Nanobody variants against the ribonuclease P protein component from Clostridia

Target sequence: MAKIQTLTLNKEFKRAYYRGRSFATPVLVVYALKNRSGENRLGLTATKKVGKAVKRNRARRVMREAFYLIEQELAQGYDFVLVARVRTAFVSMQQVLEALRRACEKLGLLR

Starting nanobody, the binder, numbered sequentially along its chain: QVQLQESGGGLVQPGSSLRLSCAASGFFFNAFYMHWVRQAPGKGPEWVSSIDLLDGETNYATSVKGRFSISRDNPSKTLYLQMNSLRPEDSAVYYCARGPTDELDVSELDPEYRGQGTQVTVSS

Predicted starting complex, target first:
């Protein structure tokens, strides 16, 4: 599997949030914005509402793992931002993957 | 095209109530936290309240807590602010705004990310 580029700048997250397409599930929220690089990039957000650092770290980890598993099925050239919800830290990676796949299908981002 | 349109403002006496509405279109309303921000003449913008996208969890500025109530109706894509026990210091233009988290930086709130506002004036 190729390494997935990450978003590192606040302005990259804001563009995806405000100008991208989005879909909310009980497990996570997905934002996606077409980029100019032709490769997918990933940003992950887990605020204090998710919980303490251990919970936030778990939420980010399961979302990253789920994205890595589905990435080959996705349209290329998008900046994706995944935002954790409270449930994200309490469900399995497989449940996160299922929610992520459904969100991407609803957004028209499955190949 | 993304649009946020506030309404329900007006001129009222101290102690009165008003209900503001914000109609949203052009984006997936359920994917966003919604916020109320107000700006009085000659002052910077002030965060008033925020509400979570699904579970309806709310937060308020200390200056309005106990008097104001934020709510949303996701099927109709509408945000509300019930304002009770209004005071002259509540007079301002009230804006709704969307964001991806419960944290909104009002000092960087671009007009692109908010509505045009609705005027609330509380005067005896």
């Amino acid at each position: 599997m190729a390494k997935i580029q990450t978003l590192t700048l606040n302005k990259e997250f804001k563009r995806a949030y405000y100008r991208g397409r989005s879909f909310a599930t009980p497990v996570l929220v997905v934002y996606a914005l077409k980029n100019r690089s032709g490769e997918n990039r990933l940003g992950l957000t887990a605020t204090k509402k998710v919980g303490k650092a251990v919970k936030r770290n778990r939420a980010r980890r399961v979302m990253r793992e789920a994205f890595y598993l589905i990435e080959q099925e996705l349209a290329q050239g998008y900046d994706f931002v995944l935002v954790a919800r409270v449930r994200t830290a309490f469900v399995s990676m497989q449940q996160v993957l299922e929610a992520l796949r459904r969100a991407c299908e609803k957004l028209g981002l499955l190949r | 095209q993304v649009q946020l349109q506030e309404s329900g403002g007006g001129l009222v006496q101290p102690g009165s109530s008003l209900r503001l509405s914000c109609a949203a279109s052009g984006f997936f309303f359920n994917a966003f936290y919604m916020h109320w921000v107000r700006q009085a003449p000659g002052k910077g913008p002030e965060w008033v309240s925020s509400i979570d996208l699904l579970d309806g969890e709310t937060n308020y500025a200390t200056s309005v807590k106990g008097r104001f109530s934020i709510s949303r109706d996701n099927p109709s894509k509408t945000l509300y602010l019930q304002m009770n026990s209004l005071r002259p210091e509540d007079s301002a233009v009230y804006y709704c705004a969307r964001g991806p988290t419960d944290e909104l930086d009002v000092s960087e709130l671009d007009p692109e990310y908010r509505g045009q506002g609705t005027q609330v004036t509380v005067s005896s």

All structures and binding outcomes here are computed predictions, and none comes from an assay.

1. In CDR1, the backbone of binder Ala31 hydrogen-bonds to target Tyr31. Should we expect A31L to boost binding?

Result: No, expect a steep decline. The candidate has no reliably predicted binding position, and the starting design remains the incumbent. A backbone bond does not itself require alanine, so the trouble may lie in fitting a bulky, branched side chain against the target's strands.

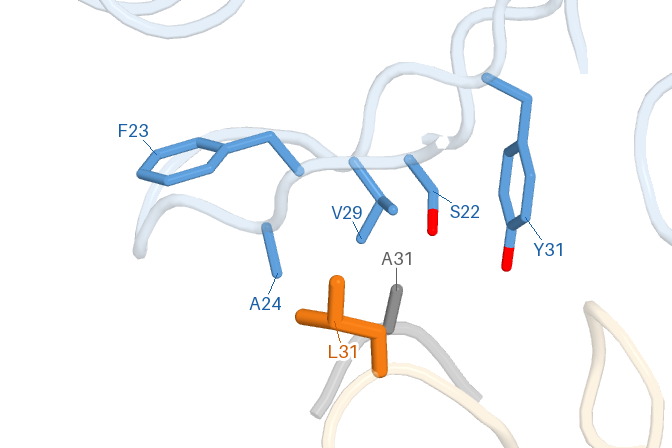
A31L beside target Ser22, Phe23, Ala24, Val29 and Tyr31, with the old side chain in gray, the new one in orange and target residues in blue. Only one of the repeated predictions is pictured each time, with dashes for its possible hydrogen bonds; the text counts only contacts that most of the models share.

2. In CDR2, binder Glu57 forms a salt bridge with target Lys49. Is E57D favourable or unfavourable for binding?

Result: Favourable, by prediction, and this candidate becomes the incumbent. Asp57 keeps the salt bridge. Being shorter and less flexible, it may hold the same negative charge near the lysine at a lower cost in freedom of movement.

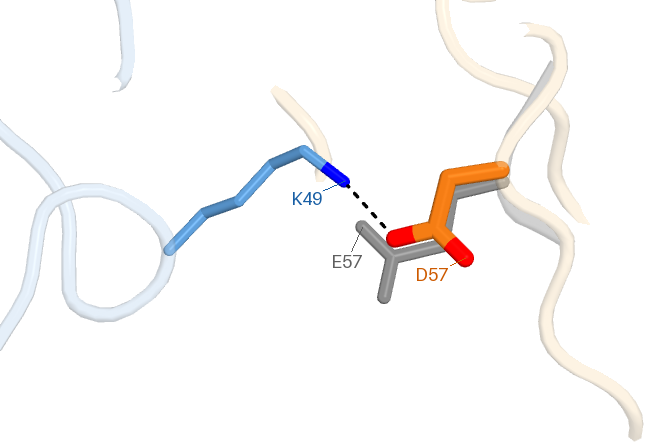
E57D beside target Lys49.

3. In the incumbent, Tyr33 of CDR1 only grazes target Lys49. If Y33L were made, would binding to the target suffer?

Result: Yes, predicted binding would suffer badly. The candidate cannot be placed on the target with confidence, and the incumbent stays. So light a contact does not explain the loss, though the aromatic ring may help support the nanobody's binding loops.

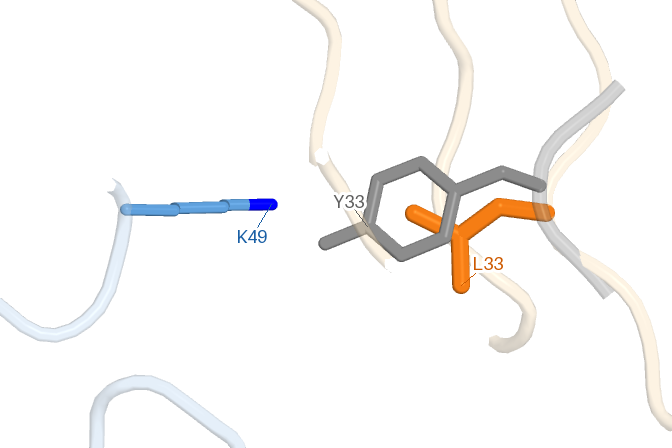
Y33L beside target Lys49.

4. Binder Ala31 bonds through its backbone to target Tyr31, and its CDR1 neighbour Phe32 rests against that same tyrosine. What consequence do A31Q and F32W together have for binding?

Result: Essentially none; predicted binding is about the same, and the incumbent is kept. Gln31 hydrogen-bonds to the backbone of target Ala24, and Trp32 lies against target Tyr18. Binder Leu53 and Leu54 gain contact with target Ala24, while the backbone of binder Pro100 bonds to target Tyr31. In exchange, binder Phe28, Asp52 and Leu53 lose their interactions with target Phe23, Lys49 and Arg85, respectively. The gains and losses plausibly cancel.

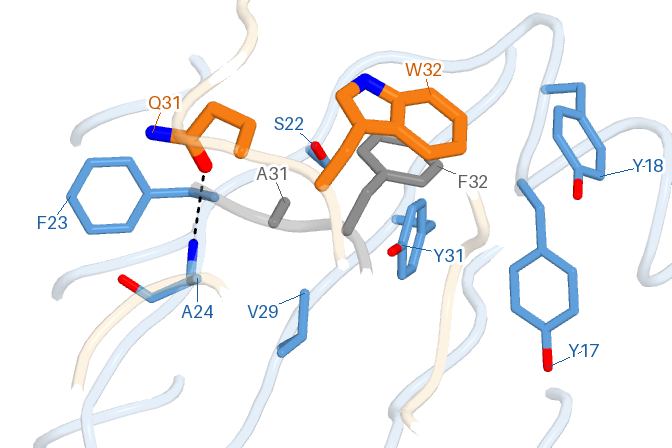
A31Q and F32W among target Tyr17, Tyr18, Ser22, Phe23, Ala24, Val29 and Tyr31.

5. Binder Ser107, in CDR3, makes no lasting contact with the target. How does S107D rate: helps, hurts or neutral?

Result: Neutral in the prediction, so the edit is not carried forward. Asp107 also finds no steady partner, which probably explains why the added charge matters so little. Binder Phe32 picks up a contact with target Tyr17, to no evident benefit.

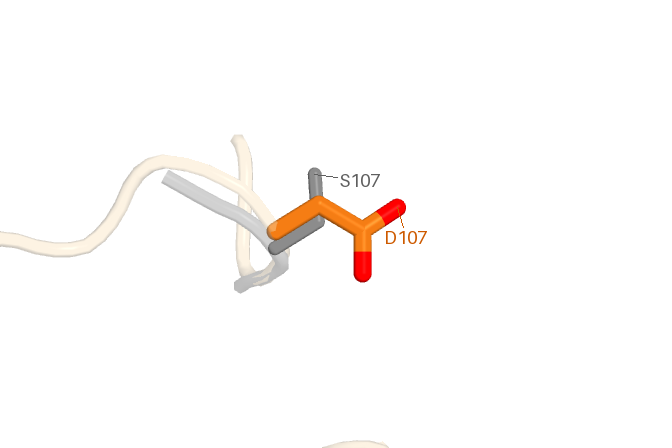
S107D, with no target residue close enough to be drawn.

6. Binder Asp55 in CDR2 brushes target Arg85, and binder Tyr113 in CDR3 leans on target Tyr18. Should we expect D55Y with Y113T to boost binding?

Result: No, expect a large decline. No dependable complex is predicted, and the incumbent stands. The pair removes both a negative charge near an arginine and an aromatic ring against the target's helix. Either loss could matter, and this candidate cannot separate them.

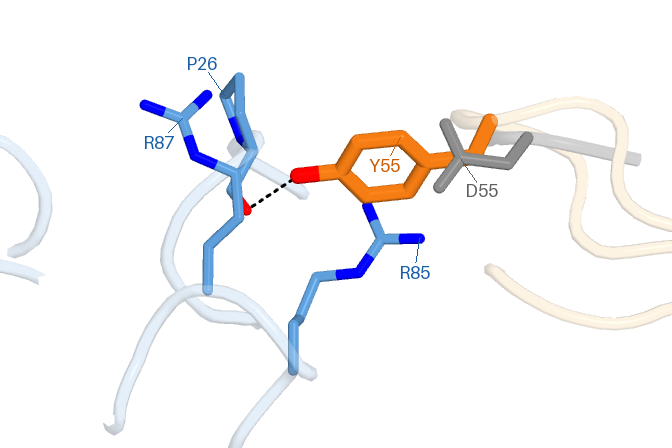
D55Y beside target Pro26, Arg85 and Arg87.

7. In CDR1, binder Ala31 has its backbone bond to target Tyr31, while binder Tyr33 lightly touches target Lys49. Is the pair A31N and Y33D favourable or unfavourable for binding?

Result: Strongly unfavourable, as modelled. The binder's placement becomes uncertain, and neither edit is kept. Each position has already responded poorly to leucine, so the branched amide at 31, the missing ring at 33 or both could be responsible.

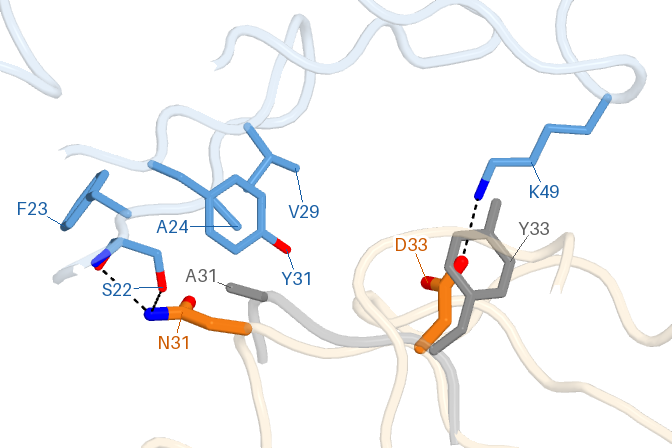
A31N and Y33D with target Ser22, Phe23, Ala24, Val29, Tyr31 and Lys49.

8. Binder Leu54, in CDR2, sits against target Arg85. If L54F were made, would binding suffer?

Result: Yes, binding is predicted to suffer, and the incumbent is unchanged. Phe54 sits against the same arginine, so the contacts do not account for the decline. A flat, rigid ring may simply fit this spot less well than leucine.

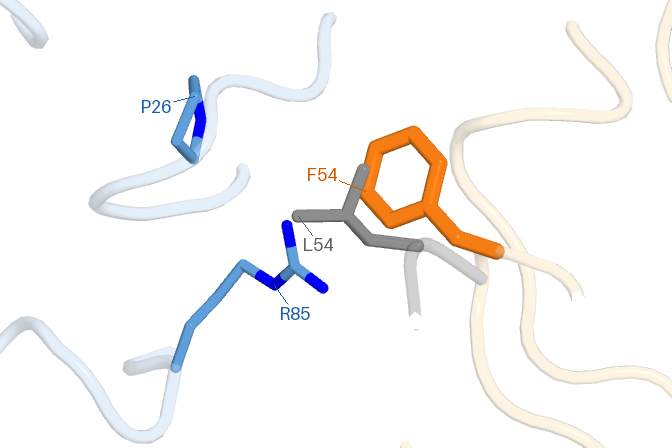
L54F beside target Pro26 and Arg85.

9. Binder Phe28, in CDR1, lies against Phe23 on a strand of the target. What consequence does F28D have for binding?

Result: Predicted binding becomes much stronger, and the new incumbent carries F28D along with E57D. Asp28 only skims target Ser22, Phe23 and Ala24, so no strong new contact explains the gain. One reading is that this stretch of strand suits a small polar neighbour better than a large hydrophobic one. A contact between aromatic residues is not necessarily worth keeping.

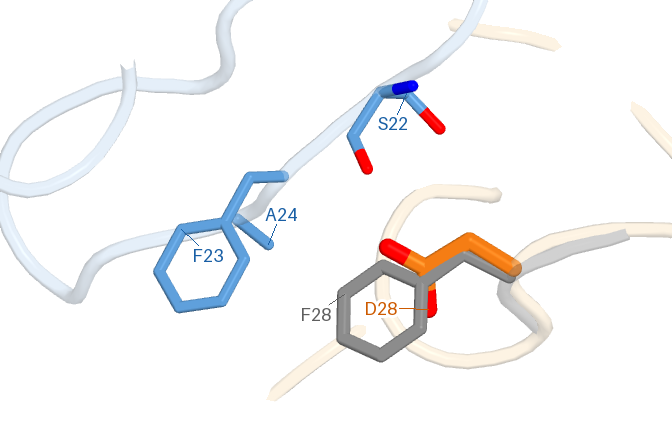
F28D beside target Ser22, Phe23 and Ala24.

10. Binder Leu54 now rests against target Ala24, Thr25 and Arg85, and binder Thr101 in CDR3 meets target Thr47. How does L54Y with T101H rate: helps, hurts or neutral?

Result: Hurts, by a large predicted margin, and both edits are dropped. Tyr54 hydrogen-bonds to the backbone of target Ala24 and stays against Ala24 and Arg85, but leaves Thr25. His101 still meets target Thr47. The earlier result with phenylalanine suggests that a ring at 54 fits poorly, although the larger histidine may also contribute.

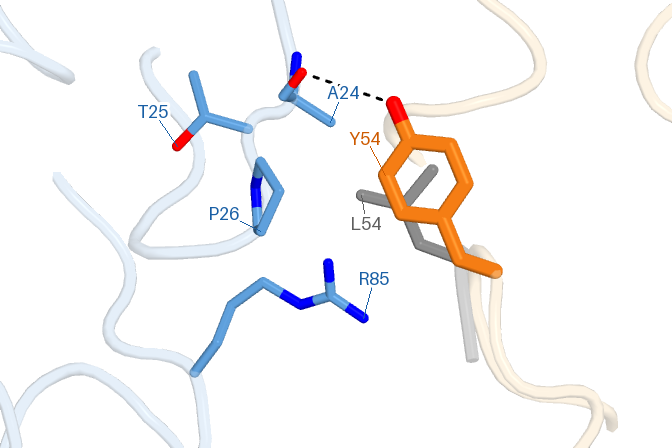
L54Y beside target Ala24, Thr25, Pro26 and Arg85.

11. With Asp28 now in the binder, its CDR3 residue Ser107 still has no steady partner on the target. Should we expect S107D to boost binding in this setting?

Result: No, expect no appreciable change, and the incumbent keeps its serine. Asp107 again forms no lasting contact, consistent with a position outside the working interface.

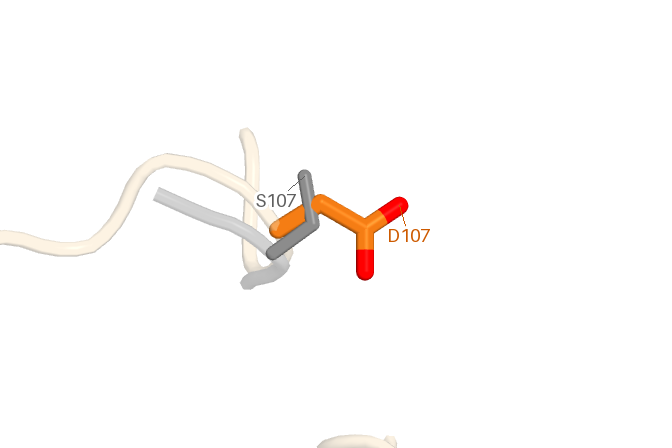
S107D, with no target residue near enough to appear.

12. Binder Asp28 skims target Ser22, Phe23 and Ala24, while binder Glu108 in CDR3 forms a salt bridge with Lys14 on a target helix. Is the pair D28N and E108D favourable or unfavourable for binding?

Result: Favourable in the prediction, and both edits enter the incumbent. Asn28 hydrogen-bonds to the backbone of target Ser22, and Asp108 preserves the bridge to target Lys14. Unlike aspartate, asparagine has a side chain that can donate a hydrogen bond, which may suit the strand's backbone. The shorter acid at 108 may help too, so the credit belongs to the pair.

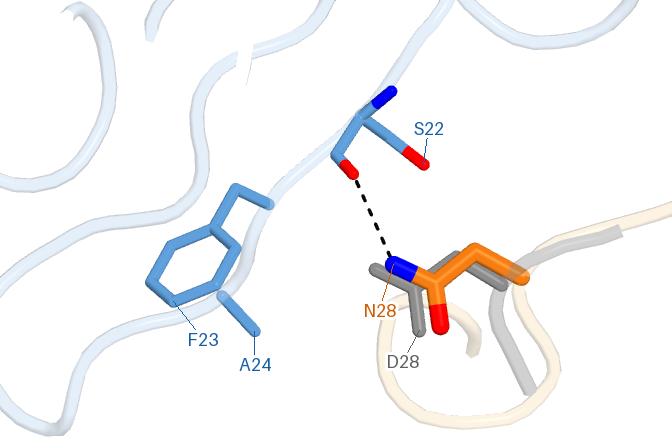
D28N beside target Ser22, Phe23 and Ala24.

13. Binder Arg98, in CDR3, lies against target Tyr18. It hydrogen-bonds to that residue through its own backbone and also bonds to the tyrosine's backbone. If R98E were made, would binding suffer?

Result: Yes, modelled binding would suffer severely. No trustworthy bound arrangement emerges, and the incumbent stays. Glutamate is shorter, opposite in charge and without a side-chain hydrogen-bond donor, so it probably cannot reproduce arginine's hold on this helix.

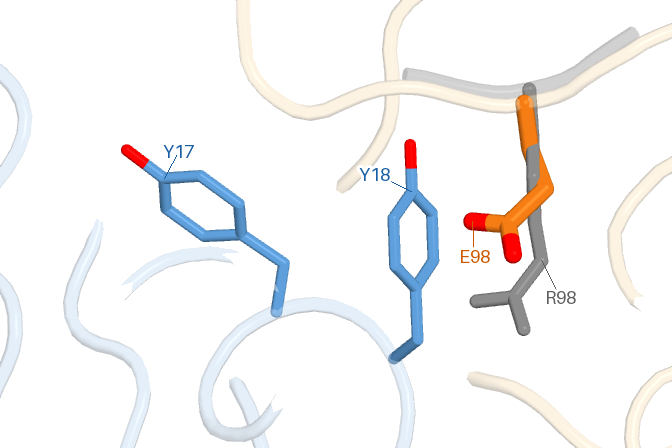
R98E beside target Tyr17 and Tyr18.

14. The incumbent's Arg98 engages target Tyr18 through both packing and hydrogen bonding. What consequence does R98K have for binding?

Result: Predicted binding becomes weaker, so arginine is retained. Lys98 keeps the packing and the bond made by its own backbone, but loses the bond to the backbone of target Tyr18. Since lysine does less harm than glutamate, a long, positive side chain seems to supply part of what is needed, with arginine's guanidinium group adding the rest.

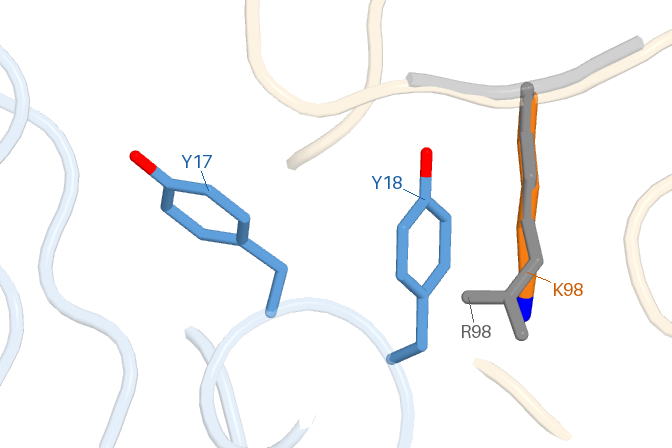
R98K beside target Tyr17 and Tyr18.

15. Binder Asp102, in CDR3, hydrogen-bonds to target Thr47 and rests against target Lys49. How does D102I rate: helps, hurts or neutral?

Result: Hurts, and the predicted loss is large, so the incumbent holds. Ile102 makes only glancing contact with target Thr47, and binder Tyr33 loses the hydrogen bond that it makes to target Lys49 in the incumbent. A hydrophobic side chain can neither bond to the threonine nor complement the lysine's charge, which is the likely cause.

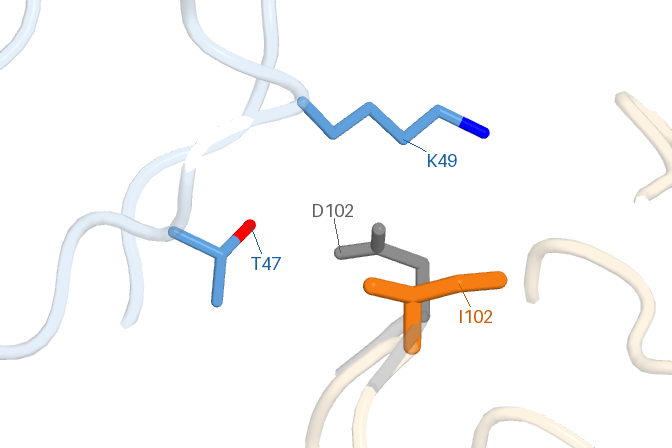
D102I beside target Thr47 and Lys49.

16. Binder Ala31 bonds through its backbone to target Tyr31, and binder Asp102 engages target Thr47 and Lys49. Should we expect A31I with D102Q to boost binding?

Result: No, expect a sharp decline, and neither edit is adopted. Gln102 keeps aspartate's contacts but lacks its charge. Ile31 settles against target Ser22 and Ala24 without the bond to target Tyr31. Binder Asn28 loses its bond to target Ser22, and binder Phe32 parts from target Tyr17 and Tyr31, although the backbone of binder Pro100 gains a bond to the latter. Branched isoleucine may displace CDR1, but the missing charge could also be costly.

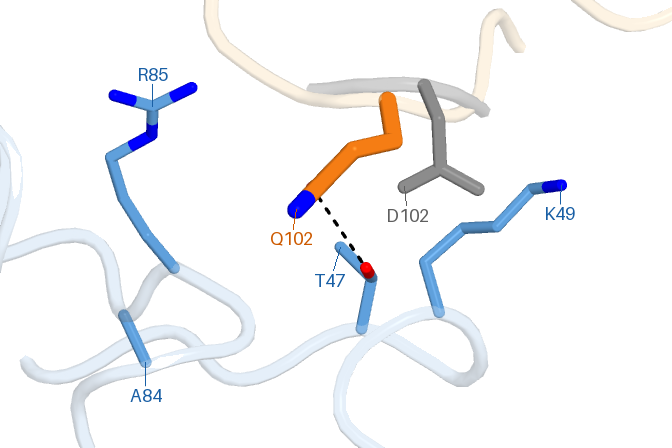
D102Q beside target Thr47, Lys49, Ala84 and Arg85.

17. Binder Gly99, in CDR3, makes only faint contact with target Tyr18. Is G99V favourable or unfavourable for binding?

Result: Highly unfavourable, as computed, and glycine stays. Val99 touches target Tyr18 just as faintly, but binder Phe32 loses its packing with target Tyr17 and Tyr31, and binder Arg98 loses its bond to the backbone of target Tyr18. New packing between binder Tyr33 and target Lys49 does not compensate. Glycine's small size or backbone freedom probably lets the surrounding residues seat themselves.

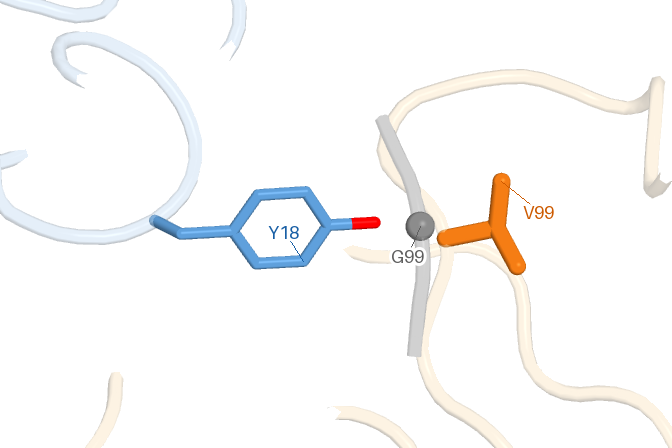
G99V beside target Tyr18.

18. Binder Phe32 in CDR1 nestles among target Tyr17, Tyr18 and Tyr31, and binder Asp108 in CDR3 forms a salt bridge with target Lys14. If F32V and D108R were made, would binding suffer?

Result: Yes, predicted binding would suffer greatly, and the incumbent is retained. Val32 scarcely reaches target Tyr31, and Arg108 has no stable partner. Binder Leu54 gains contact with target Ala24 as binder Leu53 leaves target Arg85. Valine seems too small to span the tyrosines, and arginine puts a like charge near the lysine, but their shares of the loss cannot be separated.

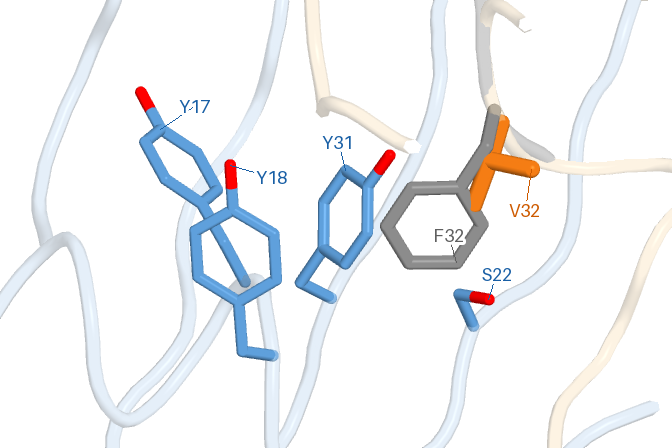
F32V among target Tyr17, Tyr18, Ser22 and Tyr31.

The best design overall is candidate 12, which differs from the start by F28N, E57D and E108D. It is predicted to bind far better than the starting nanobody, and its interface is modelled with confidence.

Final sequence: QVQLQESGGGLVQPGSSLRLSCAASGFNFNAFYMHWVRQAPGKGPEWVSSIDLLDGDTNYATSVKGRFSISRDNPSKTLYLQMNSLRPEDSAVYYCARGPTDELDVSDLDPEYRGQGTQVTVSS

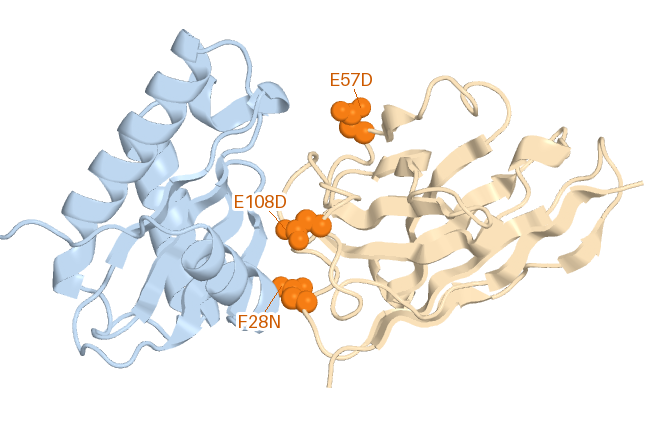
The whole final complex, with the target in pale blue, the binder in pale orange and the side chains that differ from the start as orange spheres.

For this target, the predictions favour a binder that covers the aromatic patch of Tyr17, Tyr18 and Tyr31. The nanobody does so with an aromatic ring at 32, the backbone of Ala31, and Arg98, Pro100 and Tyr113. Arginine is preferred even to lysine at 98. Binder Gly99 and Tyr33 appear to matter more than their modest contacts suggest.

Around that patch, the predictions favour acids facing the target's positive residues: binder Asp52, Asp57 and Asp102 at target Lys49, binder Asp52 and Asp55 at target Arg85, and binder Asp108 at target Lys14. Single edits support aspartate at 57 and 102, while the case for the others rests on contacts or paired edits. An extra acid without a partner, as at binder position 107, adds nothing. A small polar residue is favoured at binder position 28, beside target Ser22, and leucine at 54, against target Arg85.

The predictions weigh against aromatic rings at binder positions 28 and 54, loss of the ring at 33, an acid at 98, added bulk at 99 and a hydrophobic residue at 102. At 31, alanine is the safest choice: every candidate with leucine, isoleucine or asparagine fares poorly, though glutamine is tolerated alongside Trp32. On the weaker evidence of paired edits, they also discourage shrinking the aromatic residues at 32 and 113 or giving up the acids at 55 and 108.